The target was a bacterial NADPH-dependent 7-cyano-7-deazaguanine reductase.

Target sequence: MTSTTGYDENHAKSQGETPGIDVWPNQYRDRSYTIRIIVPEFTSMCPKTGQPDFATITIVYEPDALCVELKSLKLYMQAYRNMGIFFENVANKILNEFVAACKPRRAVVVADFNPRGGIRTSVRVSYSNKSN

Starting antibody Fv, numbered sequentially along each chain: VH: EVQLVQSGAEVKKPGSSVKVSCKASGGNFRDSIISWVRQAPGQGLEWMGGILIILDKANYAQKFQGRVTITADESTSTAYMELSSLRSEDTAVYYCARLQLTLQYVDIWGQGTLVTVSS VL: NFMLTQPHSVSESPGKTVTISCTRSSGNIEDYYVYWYQQRPGSAPTTVIYRDDERPSGVPDRFSGSIDSSSNSASLTISGLKTEDEADYYCQSGMGLFSDSVFGGGTKLTVL

Predicted starting complex, target first:
């Protein structure tokens, strides 16, 4: 992954297990376009308190050969509901596994967490499939 | 007509390797996953791994990690499974199976390849 | 790691309904797709249910799949049982035989 900041696919996997993300062929590979996916009722568990954390997850990606199949992505997102995982690691794990599944030209994941103690946290991570 | 045709039966000695081919005729090889599943005599199905052709990306069952290699040659529409360090318990029928990405299910299986491992 | 447990055998009369269970040992059955395969003696398997409850083209609608989160299990139901339904049936969890795929032990269906 050319745009990661030292975080890799193996590190993301150590946070918990998730189902695979299914893919299907991009029928418009000859043009550049983006797909925006919004998951407004995302839930995970705080590792320290055991209380649920609520977020909106937004994925924007520019597909190359493959698009993600949305029902499998829904199942993938639902798997976090019982996963003890820190906010920063949610966004990174999602990006790494999304990229591993479909190898997009570009992708961005934003995790917007509901306020906690008067503080709202947003985590943005990005990927670009650029060879050096 | 869509077919997956596998290479013929093999008899191998313990410690050797076997490479089974799976040639697709018809259909859309590039837009598929080719998976390998084995079945020991009188036993159930056991997943070994699979390859997503578009990405040239193979995944393996943990039990076989380090012993199995799955590859594909898009120019001949052929996938291969190689299993090394063979043991008697590797005696089985080895199937390839194709999942068409546009269908999202396995639509066809190869005829199976019997591999017998004996001294 | 997890296992999928199926009954070793089931039997039922023609015209009746049979249900084959597939129970997941750890993790939540509802978080993963379940597939069902039919295998007649001497033949390669064929898909009868994919993605929990969907049927491939050509599979009769008397075959159905379901998920029960409370018992952590999936089920294959065959109504209007025919003698040609006599086969081994396997459930499978994972990404369409691509990653993290596990088969159940199989169920022999006898139609008497």
């Amino acid at each position: 992954m050319t745009s990661t900041t030292g975080y890799d696919e193996n590190h993301a996997k150590s946070q918990g297990e998730t189902p695979g993300i299914d893919v299907w062929p991009n029928q418009y590979r000859d043009r550049s376009y983006t797909i925006r996916i919004i998951v407004p009722e995302f839930t995970s568990m705080c590792p320290k308190t055991g209380q649920p954390d609520f977020a909106t997850i937004t994925i924007v990606y520019e597909p190359d050969a493959l698009c993600v199949e949305l029902k499998s992505l829904k199942l993938y997102m639902q798997a976090y509901r019982n996963m003890g995982i820190f906010f920063e690691n949610v966004a990174n794990k999602i990006l790494n596994e999304f990229v591993a599944a479909c190898k997009p030209r570009r992708a961005v994941v934003v995790a917007d967490f509901n306020p906690r103690g008067g503080i709202r946290t947003s985590v943005r991570v990005s990927y670009s499939n650029k060879s050096n | 007509e869509v077919q997956l045709v596998q290479s013929g039966a093999e008899v191998k000695k313990p410690g050797s390797s076997v490479k089974v081919s799976c040639k697709a005729s018809g259909g859309n090889f590039r837009d598929s996953i080719i998976s390998w599943v084995r079945q020991a005599p009188g036993q159930g199905l056991e997943w070994m791994g699979g390859i997503l052709i578009i990405l040239d990306k193979a995944n393996y069952a943990q039990k076989f990690q380090g012993r199995v290699t799955i590859t594909a040659d898009e120019s001949t529409s052929t996938a291969y499974m190689e299993l090394s360090s063979l043991r008697s318990e590797d005696t089985a029928v080895y199937y390839c199976a194709r999942l068409q990405l546009t269908l999202q299910y396995v639509d066809i299986w190869g005829q199976g390849t019997l591999v017998t491992v004996s001294s | 790691n997890f296992m999928l447990t199926q009954p070793h055998s089931v039997s039922e009369s023609p015209g009746k309904t049979v249900t084959i269970s597939c129970t997941r040992s750890s993790g939540n059955i509802e978080d993963y797709y379940v597939y069902w395969y039919q295998q007649r003696p001497g033949s390669a398997p064929t898909t009868v249910i994919y993605r929990d409850d969907e049927r491939p083209s050509g599979v009769p609608d008397r075959f159905s799949g379901s998920i029960d989160s409370s018992s952590n299990s999936a089920s294959l139901t065959i109504s209007g049982l025919k003698t040609e339904d006599e086969a081994d049936y396997y459930c499978q969890s994972g990404m369409g035989l691509f990653s993290d795929s596990v088969f159940g032990g199989g169920t022999k269906l006898t139609v008497l």

All structures and effects were computed rather than measured, with each effect resting on how a predicted interface scored.

The first variant combined heavy-chain Ile54Pro with light-chain Tyr32Phe + Tyr33Phe. Ile54 had touched target Leu66, and Tyr32 target Pro19, while Tyr33 lay against target Lys71, Ser72 and Leu75 and hydrogen-bonded to the Ser72 backbone. Computed binding went down sharply from the starting baseline, and no reliable pose emerged. Proline may have distorted CDR-H2, or a lost hydroxyl may have mattered.

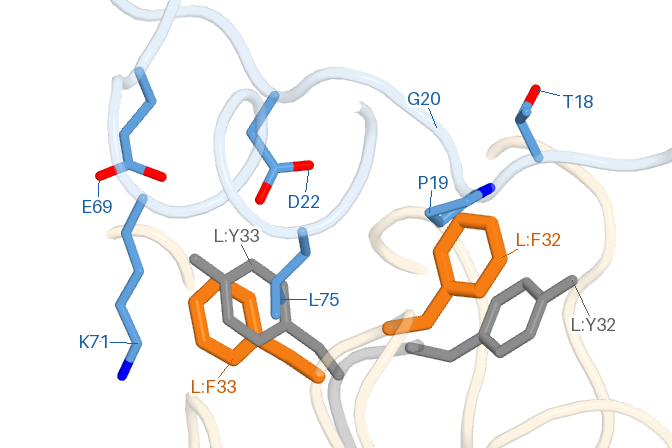
Light-chain Tyr32Phe + Tyr33Phe near target Pro19, Lys71 and Leu75, with old side chains gray, new ones orange and target residues blue. These views use one predicted model apiece and draw its polar contacts as dashes; some don't hold up in repeat predictions, and the text doesn't count them.

Heavy-chain Gln104Ile was tried with light-chain Tyr33Asp + Met95Trp. Gln104 had hydrogen-bonded to the backbone of target Val23, Tyr33 had met the target helix around Ser72, and Met95 had covered target Gly20 to Asp22. The variant ranked far lower and could not be placed with confidence. Three contact sites changed together, so the cause was unresolved.

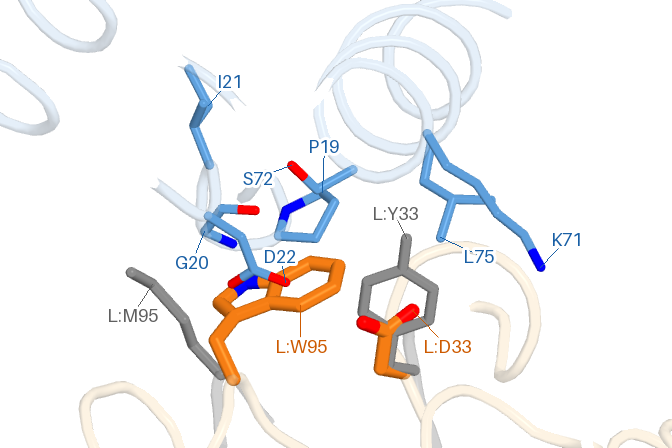
Light-chain Tyr33Asp + Met95Trp near target Gly20, Ile21, Ser72 and Leu75.

Light-chain Tyr35Lys replaced a CDR-L1 residue with no consistent target contact. The predicted loss was large, and the binding mode became uncertain. Contacts did not explain this, although the ring may have supported neighboring loops in a way that a flexible, charged lysine could not.

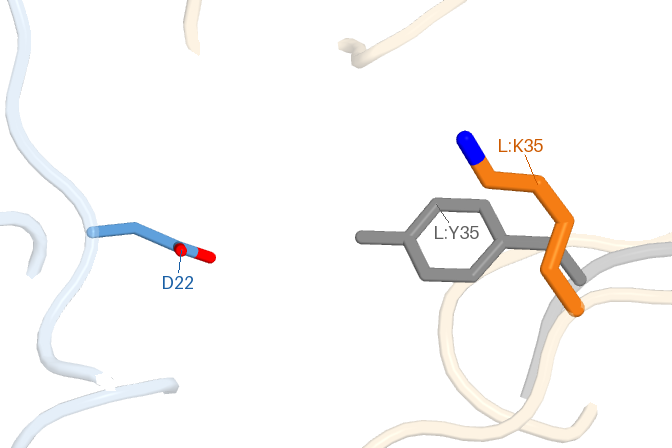
Light-chain Tyr35Lys with target Asp22.

Light-chain Arg51Asn changed the CDR-L2 residue that formed a salt bridge with target Glu69. It was far inferior by the score and gave no dependable structure. Asparagine is shorter and neutral, which suggested that this acidic site needed arginine's reach, its charge or both.

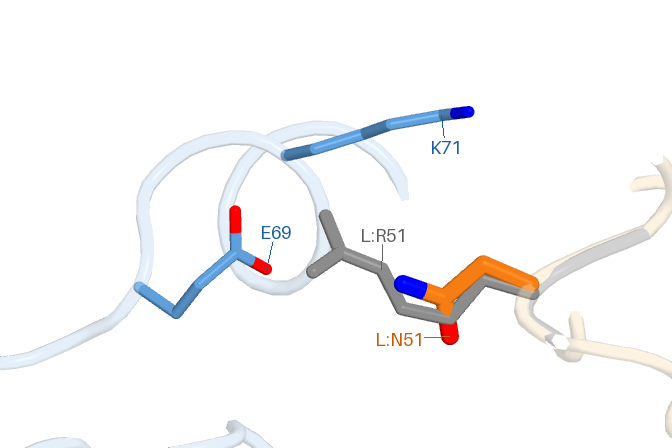
Light-chain Arg51Asn beside target Glu69 and Lys71.

In light-chain Asn28Thr + Tyr32Leu + Arg51Asp, the original residues had respectively grazed target Arg81 and Asn82, rested on target Pro19 and paired with target Glu69. Computed binding fell steeply, leaving the new contacts undefined. An aspartate facing Glu69 could have turned attraction into repulsion, though its effect was not isolated.

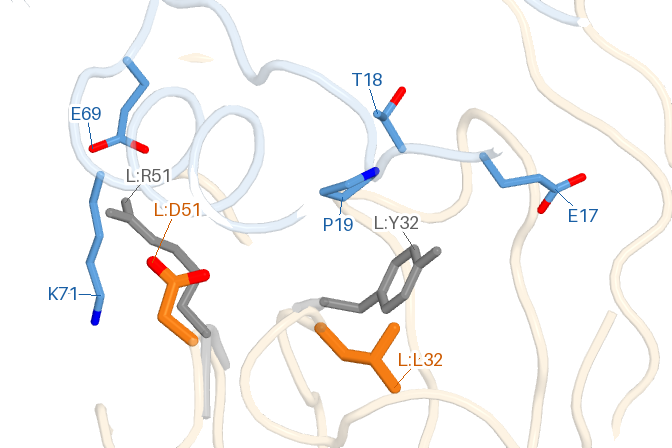
Light-chain Tyr32Leu + Arg51Asp near target Pro19 and Glu69.

Light-chain Glu30Asp + Tyr32Phe + Tyr33Phe altered the CDR-L1 salt-bridge partner of target Arg81 and the rings on target Pro19 and the Ser72 helix. This variant ranked far below the baseline, with no trustworthy pose. It shared both phenylalanines with the first variant, casting suspicion on at least one, but the shorter acid might also have fallen short of Arg81.

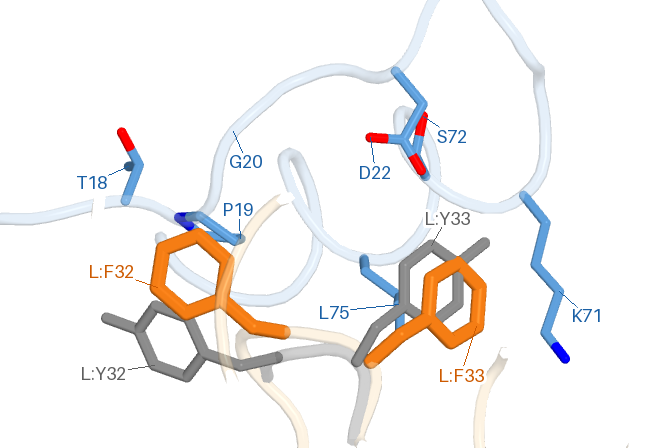
Light-chain Tyr32Phe + Tyr33Phe with target Pro19, Ser72 and Leu75.

Heavy-chain Leu52Arg accompanied light-chain Tyr33Met + Arg51Asn. Leu52 had lightly touched target Val23, Leu66 and Ala101, while Tyr33 and Arg51 engaged the target's Ser72 helix and Glu69. A large predicted loss followed, and the complex was poorly defined. Arg51Asn had been very costly alone and could have sufficed here.

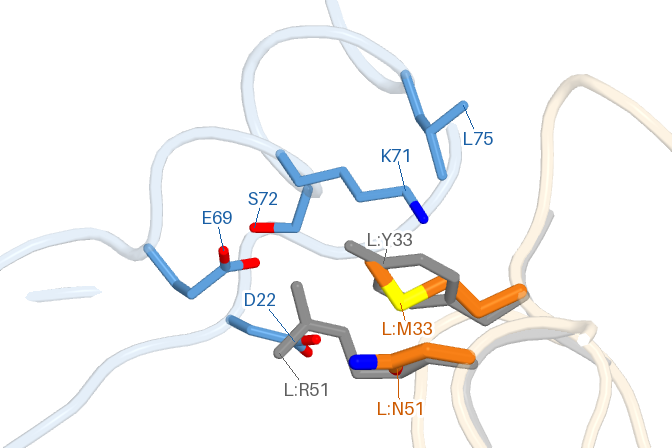
Light-chain Tyr33Met + Arg51Asn near target Glu69, Ser72 and Leu75.

Light-chain Tyr32His exchanged the ring resting on target Pro19. Computed binding went up, and this variant became the baseline. Histidine still lay against Pro19, a pairing that suits flat aromatic rings, but the unchanged contact did not explain the gain.

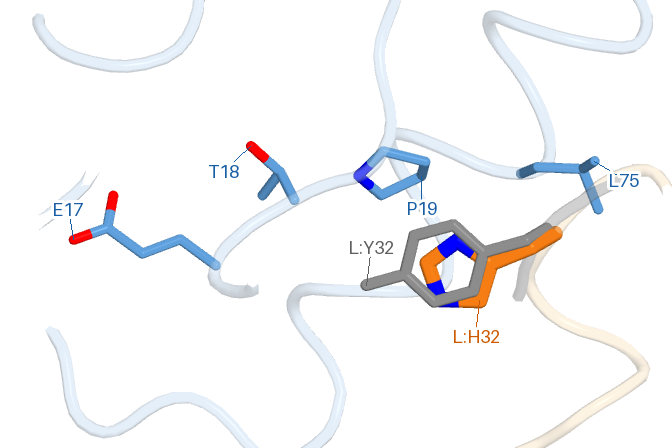
Light-chain Tyr32His beside target Glu17, Thr18 and Pro19.

Heavy-chain Leu52Tyr enlarged the CDR-H2 residue that skimmed target Val23, Leu66 and Ala101. By the score it was far inferior to the new baseline. No convincing pose was found; the site perhaps lacked room for a larger, more polar side chain.

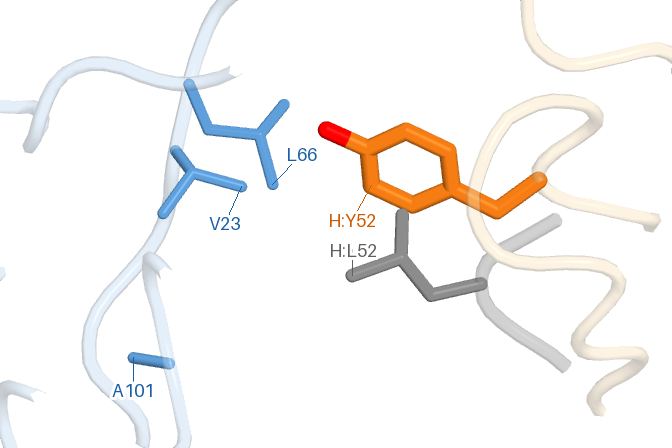
Heavy-chain Leu52Tyr among target Val23, Leu66 and Ala101.

Heavy-chain Arg30Tyr was combined with light-chain Arg51Trp + Asp100Asn. Arg30 had sat near the like charge of target Arg29, Arg51 had bridged to target Glu69, and Asp100 had brushed target Thr18. The variant ranked much lower, and its placement was unreliable. Loss of the salt bridge plausibly outweighed any relief of repulsion.

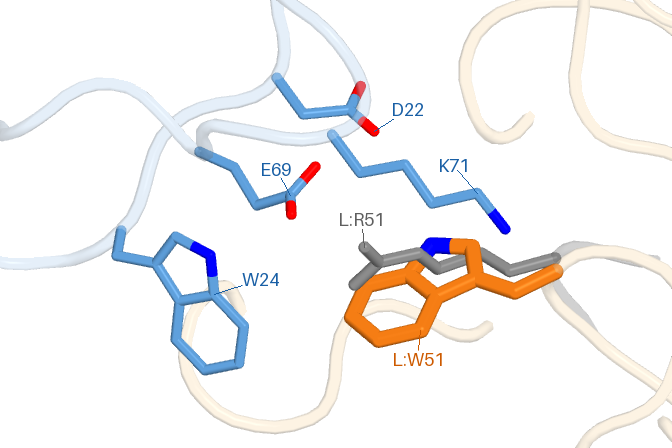
Light-chain Arg51Trp with target Asp22, Trp24 and Glu69.

Heavy-chain Leu55Asn came with light-chain Asp31Tyr + Asp100Leu. Leu55 had contacted target Leu66 and Lys103, Asp31 had formed a salt bridge with target Arg81, and Asp100 had just reached target Thr18. The result was a predicted loss.

Tyr31 now lay against target Pro19, Gln78 and Ala79, but Asn55 only grazed target Lys103 and Leu100 had no regular partner. Light-chain Glu30 also lost its bridge to Arg81, and heavy-chain Lys57 its hydrogen bond to the backbone of target Ala100. New hydrogen bonds from the backbone of light-chain Met95 and Leu97 to target Gly20 and Asp22 apparently did not compensate.

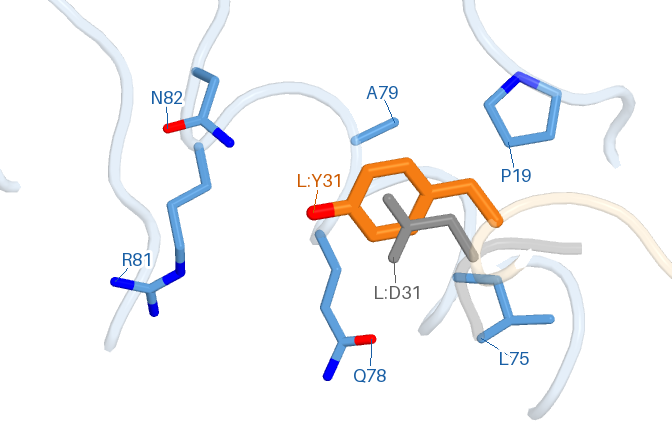
Light-chain Asp31Tyr near target Pro19, Gln78, Ala79 and Arg81.

Heavy-chain Asp31Ser + Ile54Leu was paired with light-chain Tyr33Val. Heavy-chain Asp31 had touched target Pro25, and Ile54 target Ala65 and Leu66; in this baseline, Tyr33 hydrogen-bonded to target Glu69 as well as engaging the helix. Computed binding dropped sharply, with no credible pose. Valine was probably too small to cover the helix as tyrosine had, although the other replacements may have contributed.

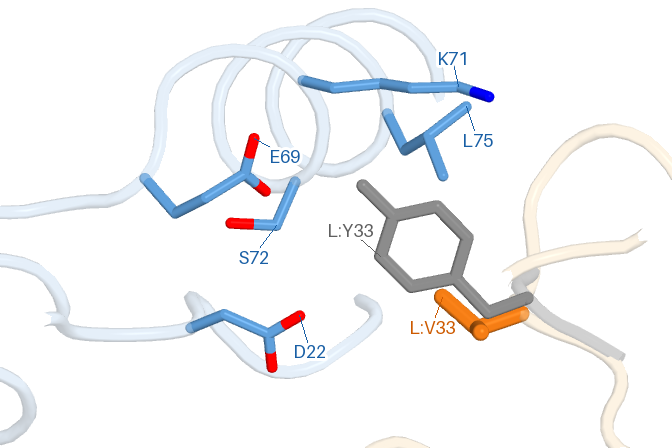
Light-chain Tyr33Val beside target Glu69, Lys71, Ser72 and Leu75.

Heavy-chain Leu55Tyr replaced the CDR-H2 leucine lying against target Leu66 and Lys103. It ranked far lower, and its contacts could not be assigned. A compact aliphatic group seemed to suit this patch better than a bulky ring.

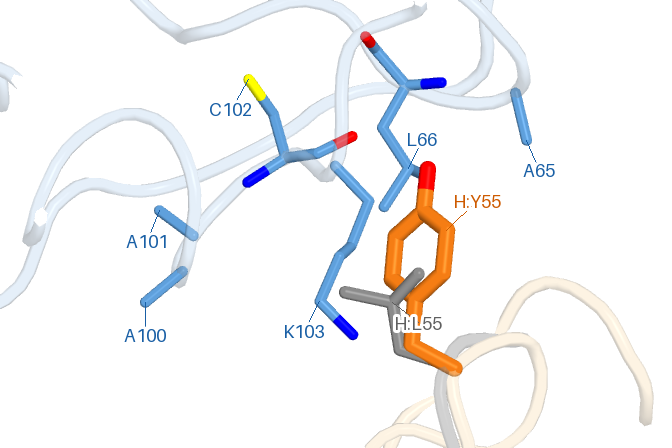
Heavy-chain Leu55Tyr with target Leu66 and Lys103.

Heavy-chain Asp31Phe was joined by light-chain Asp31Lys + Ser99Asn. The original residues had respectively touched target Pro25, paired with target Arg81 and grazed target Gly20. The predicted loss was large. Heavy-chain Phe31 reached target Ala65 and Leu66 as well as Pro25, and Asn99 stayed marginal. Light-chain Lys31, however, put a positive charge beside Arg81, and the salt bridge from light-chain Glu30 vanished, making the charge reversal the likeliest cause.

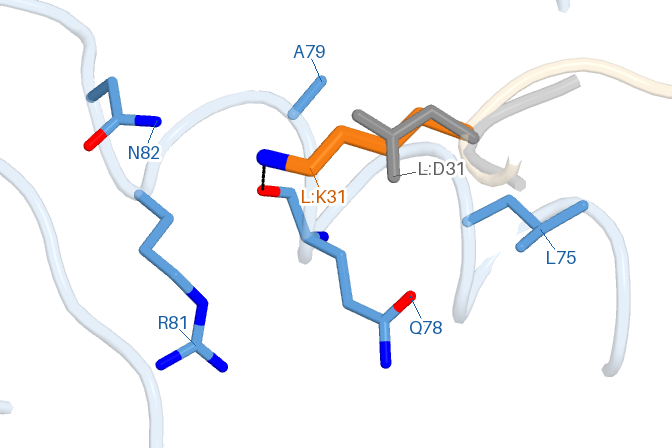
Light-chain Asp31Lys near target Ala79, Arg81 and Asn82.

Light-chain Asp100His altered the CDR-L3 residue in glancing contact with target Thr18. Computed binding was essentially unchanged, and the baseline was kept. Histidine hydrogen-bonded to target Glu17, but such a peripheral bond may have offered little over contact with water.

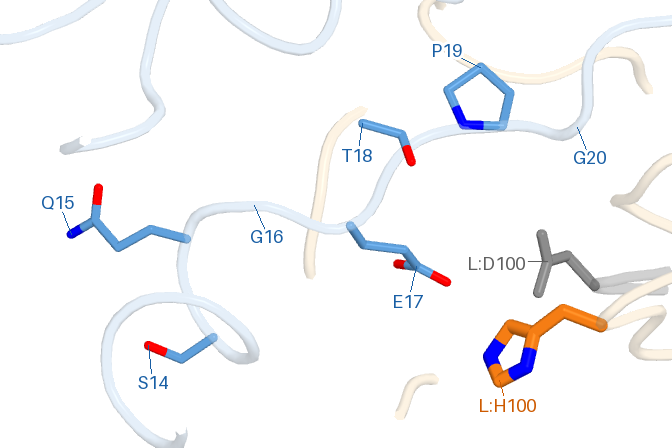
Light-chain Asp100His beside target Glu17 and Thr18.

Heavy-chain Gln104Tyr was tried with light-chain His32Phe + Glu54Gln. Gln104, in CDR-H3, had hydrogen-bonded to the backbone of target Val23, His32 had rested on target Pro19, and Glu54 had no persistent target contact. The variant was superior by the score and became the baseline.

Tyr104 kept the backbone bond and added packing against target Asp22 and Glu69, while Phe32 spread across target Glu17, Thr18 and Pro19. Gln54 stayed out of steady contact, and light-chain Arg51 gained a salt bridge to target Asp22. Heavy-chain Thr102 left target Pro25, and light-chain Tyr33 lost its contact with target Lys71 and its hydrogen bond to target Ser72. Broader aromatic packing and the added charge pair probably outweighed these losses, but no single replacement could be credited.

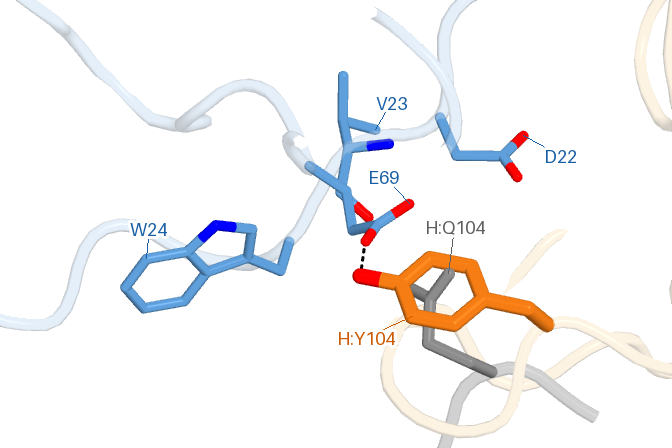
Heavy-chain Gln104Tyr among target Asp22, Val23, Trp24 and Glu69.

Heavy-chain Leu55Gln + Leu99Phe + Tyr104Arg followed. Leu55 had met target Leu66 and Lys103, Leu99 had no stable target partner, and Tyr104 had engaged target Asp22, Val23 and Glu69. The variant ranked far lower and yielded no reliable complex. Glutamine may have weakened the hydrophobic contact, while arginine gave up the ring's packing.

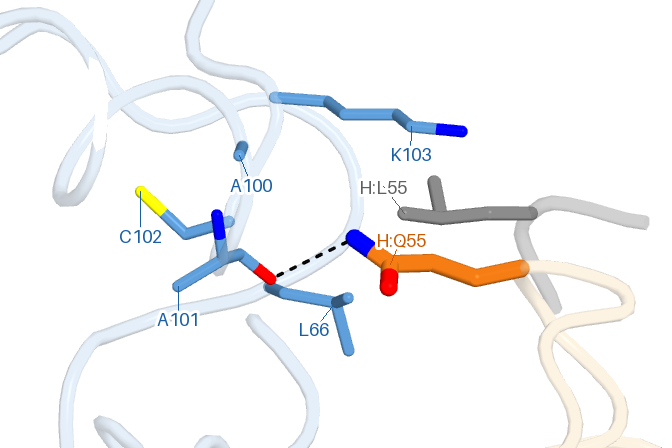
Heavy-chain Leu55Gln near target Leu66 and Lys103.

The best design carried heavy-chain Gln104Tyr and light-chain Tyr32Phe + Glu54Gln, with position 32 having passed through histidine. It ranked far higher than the start, and its predicted interface was moderately confident.

Final sequence: VH: EVQLVQSGAEVKKPGSSVKVSCKASGGNFRDSIISWVRQAPGQGLEWMGGILIILDKANYAQKFQGRVTITADESTSTAYMELSSLRSEDTAVYYCARLQLTLYYVDIWGQGTLVTVSS VL: NFMLTQPHSVSESPGKTVTISCTRSSGNIEDFYVYWYQQRPGSAPTTVIYRDDQRPSGVPDRFSGSIDSSSNSASLTISGLKTEDEADYYCQSGMGLFSDSVFGGGTKLTVL

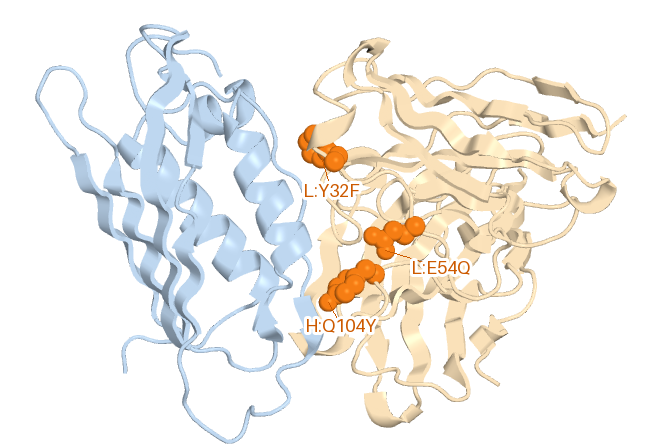
The final complex, with the target pale blue, the binder pale orange and side chains that differ from the start as orange spheres.

Overall, the predictions favored matched charges combined with aromatic packing. On the light chain, that meant Arg51 facing target Asp22 and Glu69, acids at positions 30 and 31 facing target Arg81, a ring such as phenylalanine at 32 on target Pro19, and Tyr33 against target Ser72 and Leu75. Every variant lacking Tyr33 ranked far lower, although none changed it alone. On the heavy chain, they favored Tyr104, which could both pack and hydrogen-bond to the target Val23 backbone, and aliphatic residues at 52, 54 and 55 around target Leu66. They argued against tyrosine at heavy-chain 52 or 55, lysine in place of light-chain Tyr35 and removal of light-chain Arg51, and, from combined replacements only, against polar amides at heavy-chain 55 or a positive charge beside target Arg81.